# Design review: an antibody Fv against PatD

The Fv covers a largely helical surface and adjoining loops of heterocyst frequency control protein PatD, from an unclassified Limnothrix. The surface mixes many acidic side chains with a few basic ones and small hydrophobic patches. All structures and binding effects here are computed predictions, not experimental results.

Target: MQSPDSISENASNSEKAALGSLEPADNGSLSDQGYEKLRLTLECFELRLQAATQPPADLNEVLADLRVAVTGLAEGSGLEQSLQVEIYKQLRLLETDWAFLRMARQPATFAQRRSTMQERLKLLQSYCAHGQTLAAGEGAIAPD

Starting design: VH: EVQLQQSGTVLARPGASVKMSCEASGYVLSRSYFHWVKQRPGQGLEWIGAINLGRGSTSYIQKFKGKAKLTAVTSTTSVYMELSSLTNEDSAVYYCTLWSSRTQVSYWGQGTLVTVSA VL: EIVLTQSPVTLSVTPGDSVSLSCRASRDLIMFVHWFQQTSHESPRLLIKYATRSVSGIPSRFSGSGSGTDFTLSINSVETEDFGMYFCQQPNKDPYTFGGGTKLEIK

In silico complex, binder last:
Amino acid sequence: MQSPDSISENASNSEKAALGSLEPADNGSLSDQGYEKLRLTLECFELRLQAATQPPADLNEVLADLRVAVTGLAEGSGLEQSLQVEIYKQLRLLETDWAFLRMARQPATFAQRRSTMQERLKLLQSYCAHGQTLAAGEGAIAPD
Amino acid sequence: EVQLQQSGTVLARPGASVKMSCEASGYVLSRSYFHWVKQRPGQGLEWIGAINLGRGSTSYIQKFKGKAKLTAVTSTTSVYMELSSLTNEDSAVYYCTLWSSRTQVSYWGQGTLVTVSA
Amino acid sequence: EIVLTQSPVTLSVTPGDSVSLSCRASRDLIMFVHWFQQTSHESPRLLIKYATRSVSGIPSRFSGSGSGTDFTLSINSVETEDFGMYFCQQPNKDPYTFGGGTKLEIK
């Protein structure tokens, strides 16, 4: 369906060019695991980075997975929403860290930039744990 | 504590369509996804697809694209699956299940038995 | 579509035995595997989440291990109520998929 209505929701970058020239709405990204998807993916990123002496090629895909996972955090409010904004900011900075790491030409520079990334990954993991706690507390009140 | 209540057993003829329901009670966020799973007698679990309660966006495994259609009604926390062009291969129990990102567990309905016979 | 291959297909044991059930993925799943149990005539229930994490209300004899592409569900000292089907599921990539299952049966 090339309806303008369905295009803005769940298609590739090219469908935005005609403003909502998106595919049919059916197969969007499934992202039901919430903060734990983010946290475990960040943990994986950190572990694969830990002993690296040059930029691990597989982390590009892990970083792309992180971008998708953050979109599944919608519907935060209050403190949770503020935390989600901070998580987004830190992921943006992590992308910058990754770019600098890939440009390192000397072992000492690589090690320093790797350490910077590791600290940000730990910070992000702690934010995801906090978000999980907030989401569990905010959703604890059932009508019954 | 979330409970999922599915609609009752369906007896259908080949070529017909069936629409079954899954209604959640308890606290369910609009960001939640309901999944549908098929199980033929004596067989394993087969993932059909999922629907986001609030947005209505869907995902299907290729085998069920065009076969299954998922819809949702947010105000009653209900999701529906319609199976079209029924054949003998569609005779199965169909489960709805919900993963709660809040509690990080899954909840399962009791299943809907669909029997397709001439 | 990510294929999950469970082995063995059937495992016959005596109560008190300890067993391991395998789930092997066609792609790297990190830790995104859930394990489900289905005893006869009931809906599946979650046993282990995220490959290794316990679930409230599940006996401690159930444990999970593995990461990447090889995952294991272990049952320490099988009890009579444990006989039934066991499934792994990957919730990492759309579309989600299940393994074919392992039947745990009494010898």

HC and LC mark the binder's heavy and light chain residues, and unmarked residues are PatD's. Numbering is sequential along each chain.

In the starting design, the first baseline, both chains surround the target's L30–Q33 loop. The light chain also lies along the E36–R48 helix and reaches D65, while HC R31 pairs with E80.

## 1. HC S30K

HC S30K is expected to enhance affinity and becomes the baseline. The CDR-H1 serine only grazes E75. Lysine grazes both E75 and I141, while HC Q104 loses its packing against E36. A positive charge may suit the acidic surroundings, but no new salt bridge explains the gain.

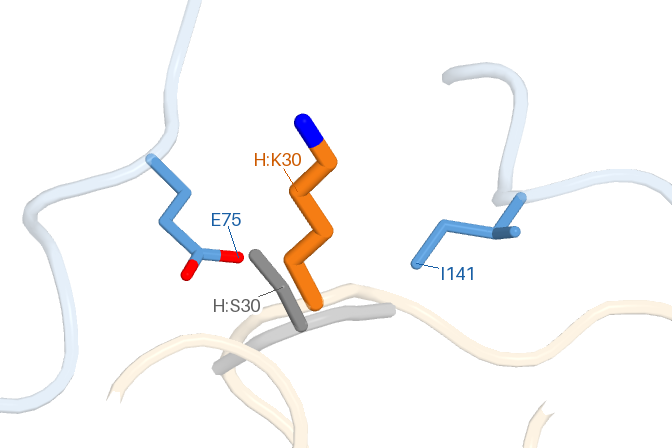
HC S30K, with the old side chain gray, the new one orange, and target E75 and I141 blue. The close-ups each come from a single predicted structure, whose polar contacts are dashed; the description keeps to bonds found in a majority of the models.

## 2. LC M31I+P91T+K93R

LC M31I+P91T+K93R is superior by the score, and all three swaps carry forward. In CDR-L1, isoleucine rests against L40, which methionine hardly reaches. In CDR-L3, threonine replaces proline's packing on Q33 with hydrogen bonds to Q33 and K37. Arginine keeps the D65 salt bridge and adds contact with V68.

LC R27 also gains salt bridges to E61 and D65, though LC Y50 lets go of Q33. Closer packing and added polar pairing plausibly help, but no swap can be credited alone.

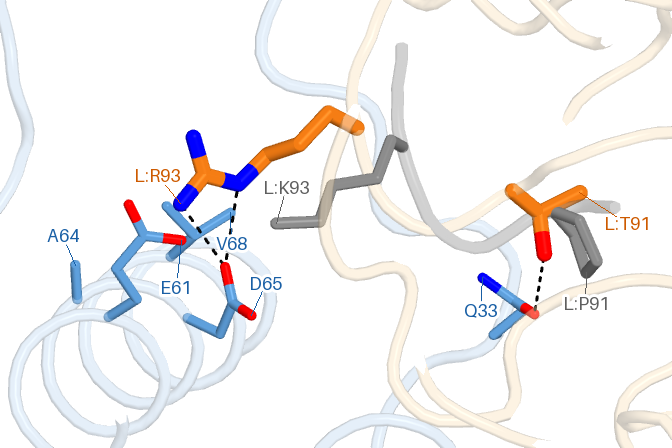
LC P91T+K93R with target Q33, E61, D65 and V68.

## 3. HC H35V + LC N92Y+R93Q

HC H35V + LC N92Y+R93Q is far inferior by the score, so the baseline stands. The original residues hydrogen-bond to D32 from CDR-H1 and engage K37 and D65 from CDR-L3. The mutant cannot be placed reliably, leaving its contacts unknown. Removing partners for two target carboxylates is a likely cost.

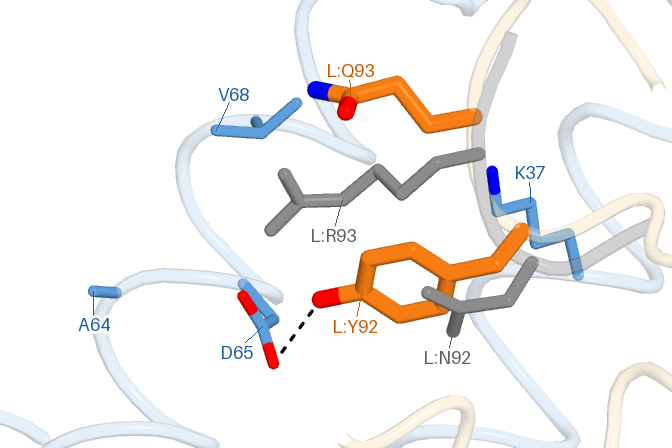
LC N92Y+R93Q with target K37, D65 and V68.

## 4. LC D94N

LC D94N leaves predicted affinity about unchanged and is not kept. Like aspartate, the CDR-L3 asparagine sits against L30, and it adds hydrogen bonds to the backbone of A25, N27 and G28. HC K65 gains a salt bridge to D26, while HC W47 leaves L30. Extra bonds to this possibly flexible loop appear to bring little net benefit.

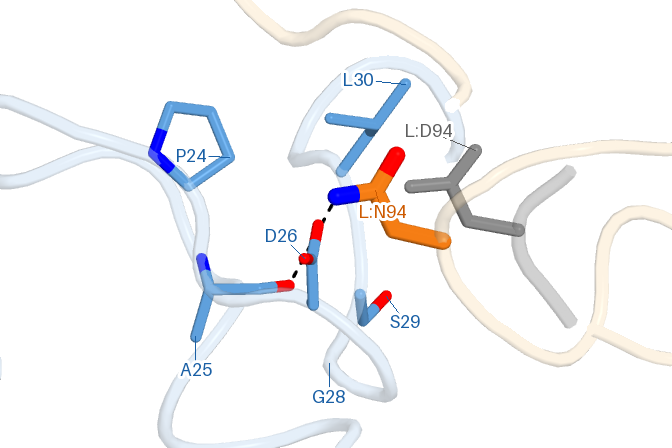
LC D94N with target A25, D26, G28 and L30.

## 5. LC R27I+R93Y

LC R27I+R93Y is expected to reduce affinity sharply and is dropped. In the baseline, both arginines pair with D65, and the one in CDR-L1 also pairs with E61. Isoleucine instead meets L19, and tyrosine only brushes K37 and D65. HC H35 also loses its bond to D32. The acidic patch probably needs a positive partner, which neither replacement supplies.

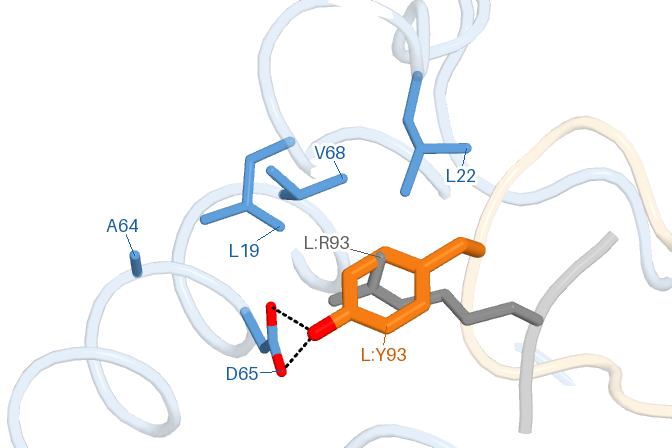
LC R93Y with target A64, D65 and V68.

## 6. HC Y33I + LC D94P

HC Y33I + LC D94P is inferior by the score and is set aside. The CDR-H1 tyrosine spans L30, S31 and D32, whereas isoleucine misses S31. Proline gives up aspartate's contact with L30 and merely skims V68. Reduced coverage of the target loop or a stiffer CDR-L3 could be responsible.

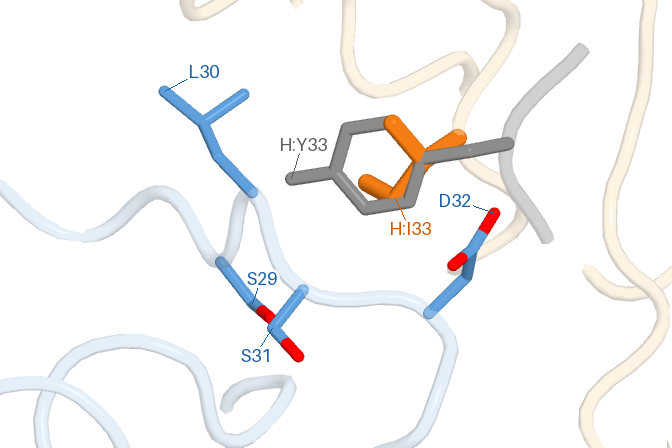
HC Y33I with target L30, S31 and D32.

## 7. HC Y33K + LC F32H+R93K

With HC Y33K + LC F32H+R93K, affinity is expected to fall, and the baseline holds. HC K33 touches D32 and bonds to the L30 backbone, but lacks tyrosine's broad packing. In CDR-L1, histidine keeps K37 and trades L40 contact for a hydrogen bond to T41. LC K93 retains the D65 salt bridge but loses V68. The new polar bonds apparently do not repay the lost nonpolar contact.

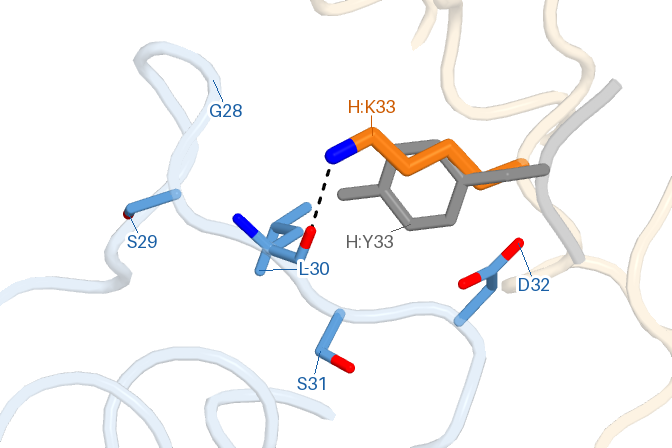
HC Y33K with target L30, S31 and D32.

## 8. HC Y33L+T58V + LC F32W

By the score, HC Y33L+T58V + LC F32W is far inferior, and it is discarded. Leucine keeps L30 and D32 but loses S31. The CDR-H2 valine, like threonine, scarcely meets the target, and tryptophan contacts K37 and L40 as phenylalanine does. Elsewhere, LC Y50 comes off E36. The larger ring may crowd its neighbours, but the contacts do not explain so large a drop.

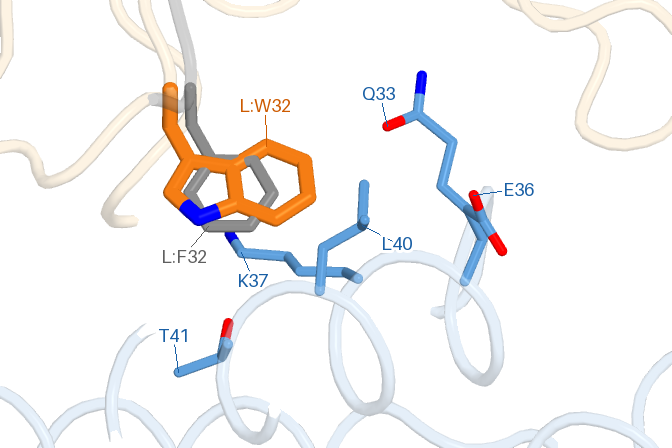
LC F32W with target E36, K37, L40 and T41.

## 9. HC G26F+Y33H + LC Y96R

HC G26F+Y33H + LC Y96R is roughly level by the score and is not adopted. Phenylalanine, like glycine, only grazes I141 and P143. Histidine shifts packing from L30 and S31 to G28 and S29, and hydrogen-bonds to D32. In CDR-L3, arginine replaces tyrosine's packing and D32 hydrogen bond with a D32 salt bridge and a bond to the S29 backbone. Added pairing with D32 may offset the loss around L30.

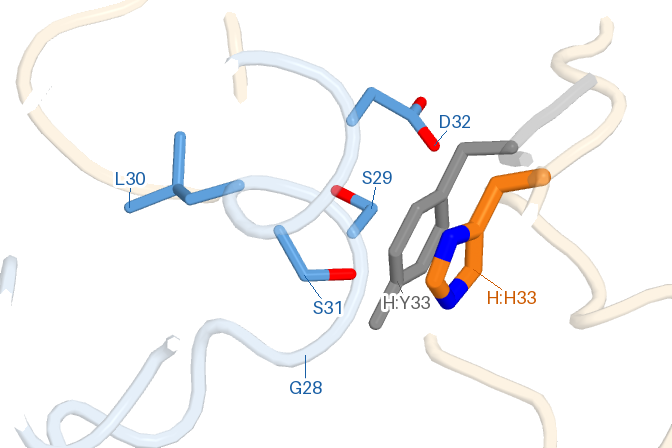
HC Y33H with target G28, S29, L30 and D32.

## 10. LC N92D+Y96S

LC N92D+Y96S is expected to reduce affinity greatly, leaving the baseline in place. Aspartate keeps the backbone bond to K37 and adds a salt bridge, but brings negative charge close to D65. Serine loses tyrosine's hold on D32 and hardly reaches L30. Repulsion, the missing ring or both could outweigh the new ion pair.

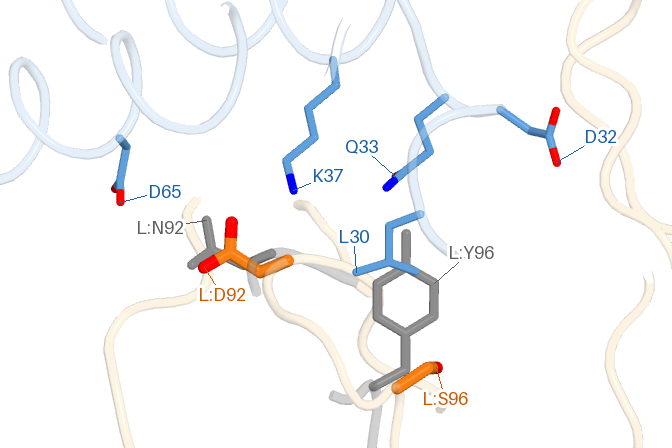
LC N92D+Y96S with target L30, D32, K37 and D65.

## 11. HC T58H + LC R93E+Y96V

HC T58H + LC R93E+Y96V proves far inferior by the score and is rejected. No dependable bound structure emerges, so only the old contacts offer clues. The threonine is peripheral, but glutamate reverses the charge facing D65, and valine lacks the hydroxyl available to D32. These two CDR-L3 swaps are the likelier causes.

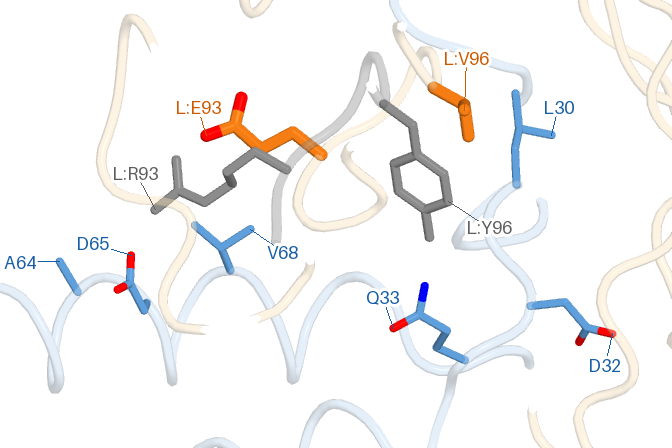
LC R93E+Y96V with target L30, D32, D65 and V68.

## 12. HC S59E + LC F32G

HC S59E + LC F32G is expected to reduce affinity and goes no further. In CDR-H2, glutamate touches L30 where serine touches G28. Glycine removes the ring lying against K37 and L40 and makes no stable contact, while LC Y96 loses D32. Uncovering the helix is a plausible cost, though the added negative charge may contribute.

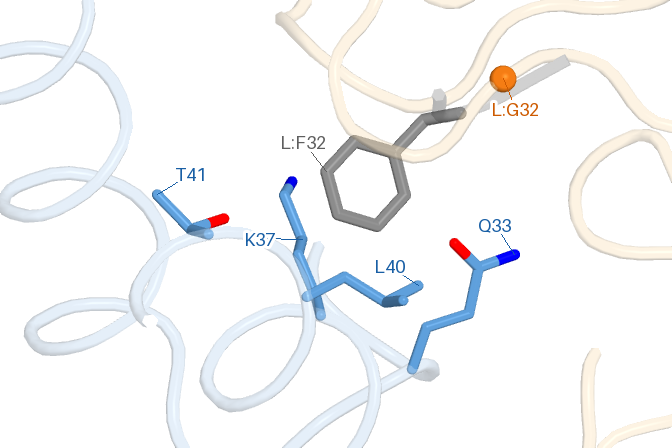
LC F32G with target K37, L40 and T41.

## 13. LC I30L+Y50F

LC I30L+Y50F is expected to enhance affinity and becomes the baseline. In CDR-L1, leucine keeps isoleucine's contacts with T41, C44 and D65 and extends to V62. In CDR-L2, phenylalanine retains E36 and L40 and adds Q33. Nearby, LC I31 gains C44, LC F32 gains T41, and LC H34 bonds to Q33 as LC T91 loses its backbone bond there. Together, the swaps seem to seat the light chain more snugly.

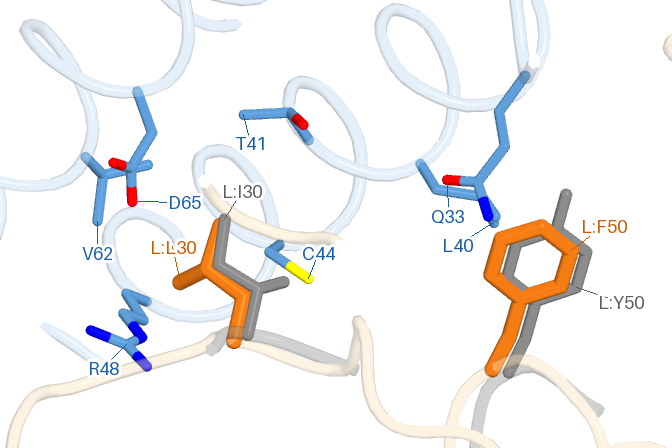
LC I30L+Y50F with target Q33, L40, T41, C44 and V62.

## 14. HC L29S

HC L29S makes little difference to the score and is not retained. The CDR-H1 leucine lies against A140, whereas serine only brushes G139 and I141. This contact with the target's tail appears dispensable.

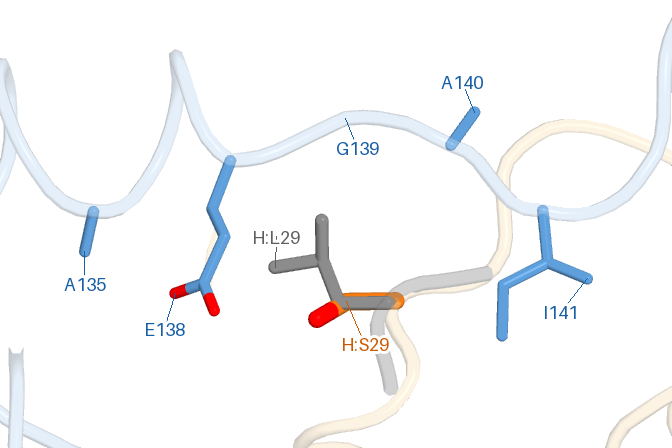
HC L29S with target G139, A140 and I141.

## 15. LC F32D

LC F32D is inferior by the score, so phenylalanine stays. Aspartate exchanges packing against K37, L40 and T41 for a K37 salt bridge. The binder shifts, with HC R55 gaining a salt bridge to E23 and HC R31 losing its bridge to E80. This isolated swap suggests that covering the helix matters more here than pairing with its lysine.

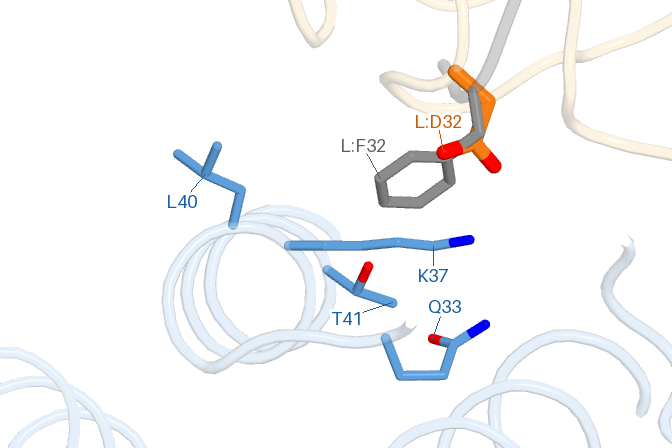
LC F32D with target K37, L40 and T41.

## The resulting design

Mutant 13 is the best overall, carrying HC S30K + LC I30L+M31I+Y50F+P91T+K93R. It is far superior to the start by the score, and its interface is modelled with confidence.

Final design: VH: EVQLQQSGTVLARPGASVKMSCEASGYVLKRSYFHWVKQRPGQGLEWIGAINLGRGSTSYIQKFKGKAKLTAVTSTTSVYMELSSLTNEDSAVYYCTLWSSRTQVSYWGQGTLVTVSA VL: EIVLTQSPVTLSVTPGDSVSLSCRASRDLLIFVHWFQQTSHESPRLLIKFATRSVSGIPSRFSGSGSGTDFTLSINSVETEDFGMYFCQQTNRDPYTFGGGTKLEIK

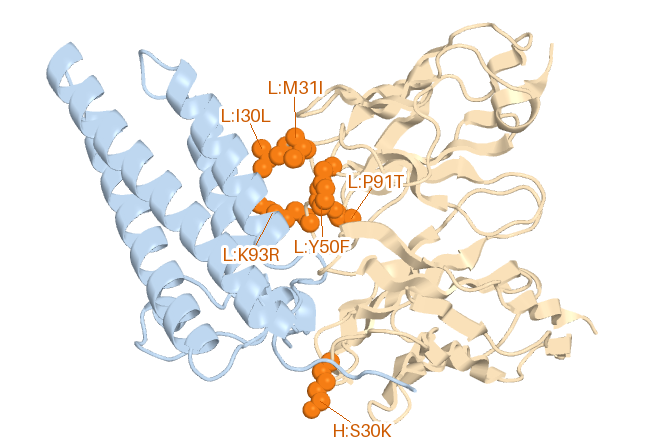
The final complex, with PatD pale blue, the binder pale orange and side chains that differ from the start as orange spheres.

## What PatD wants from a binder

The predictions favor fitted hydrophobic side chains over L40, T41, C44 and V62: aliphatic LC L30 and LC I31, with aromatic LC F32 and LC F50. They also favor positive charge facing D65, from LC R27 and LC R93, and lysine at HC position 30.

At the L30–Q33 loop, the preferred arrangement combines rings and hydrogen-bond donors: HC Y33, HC H35 and LC Y96 around D32, with LC T91 at Q33. HC H33 with LC R96 is tolerated in one combination that keeps D32 paired.

The predictions argue against acidic residues near D65, small side chains at LC position 96, nonaromatic ones at HC position 33, and replacing LC F32. Of these warnings, only LC F32D rests on an isolated swap.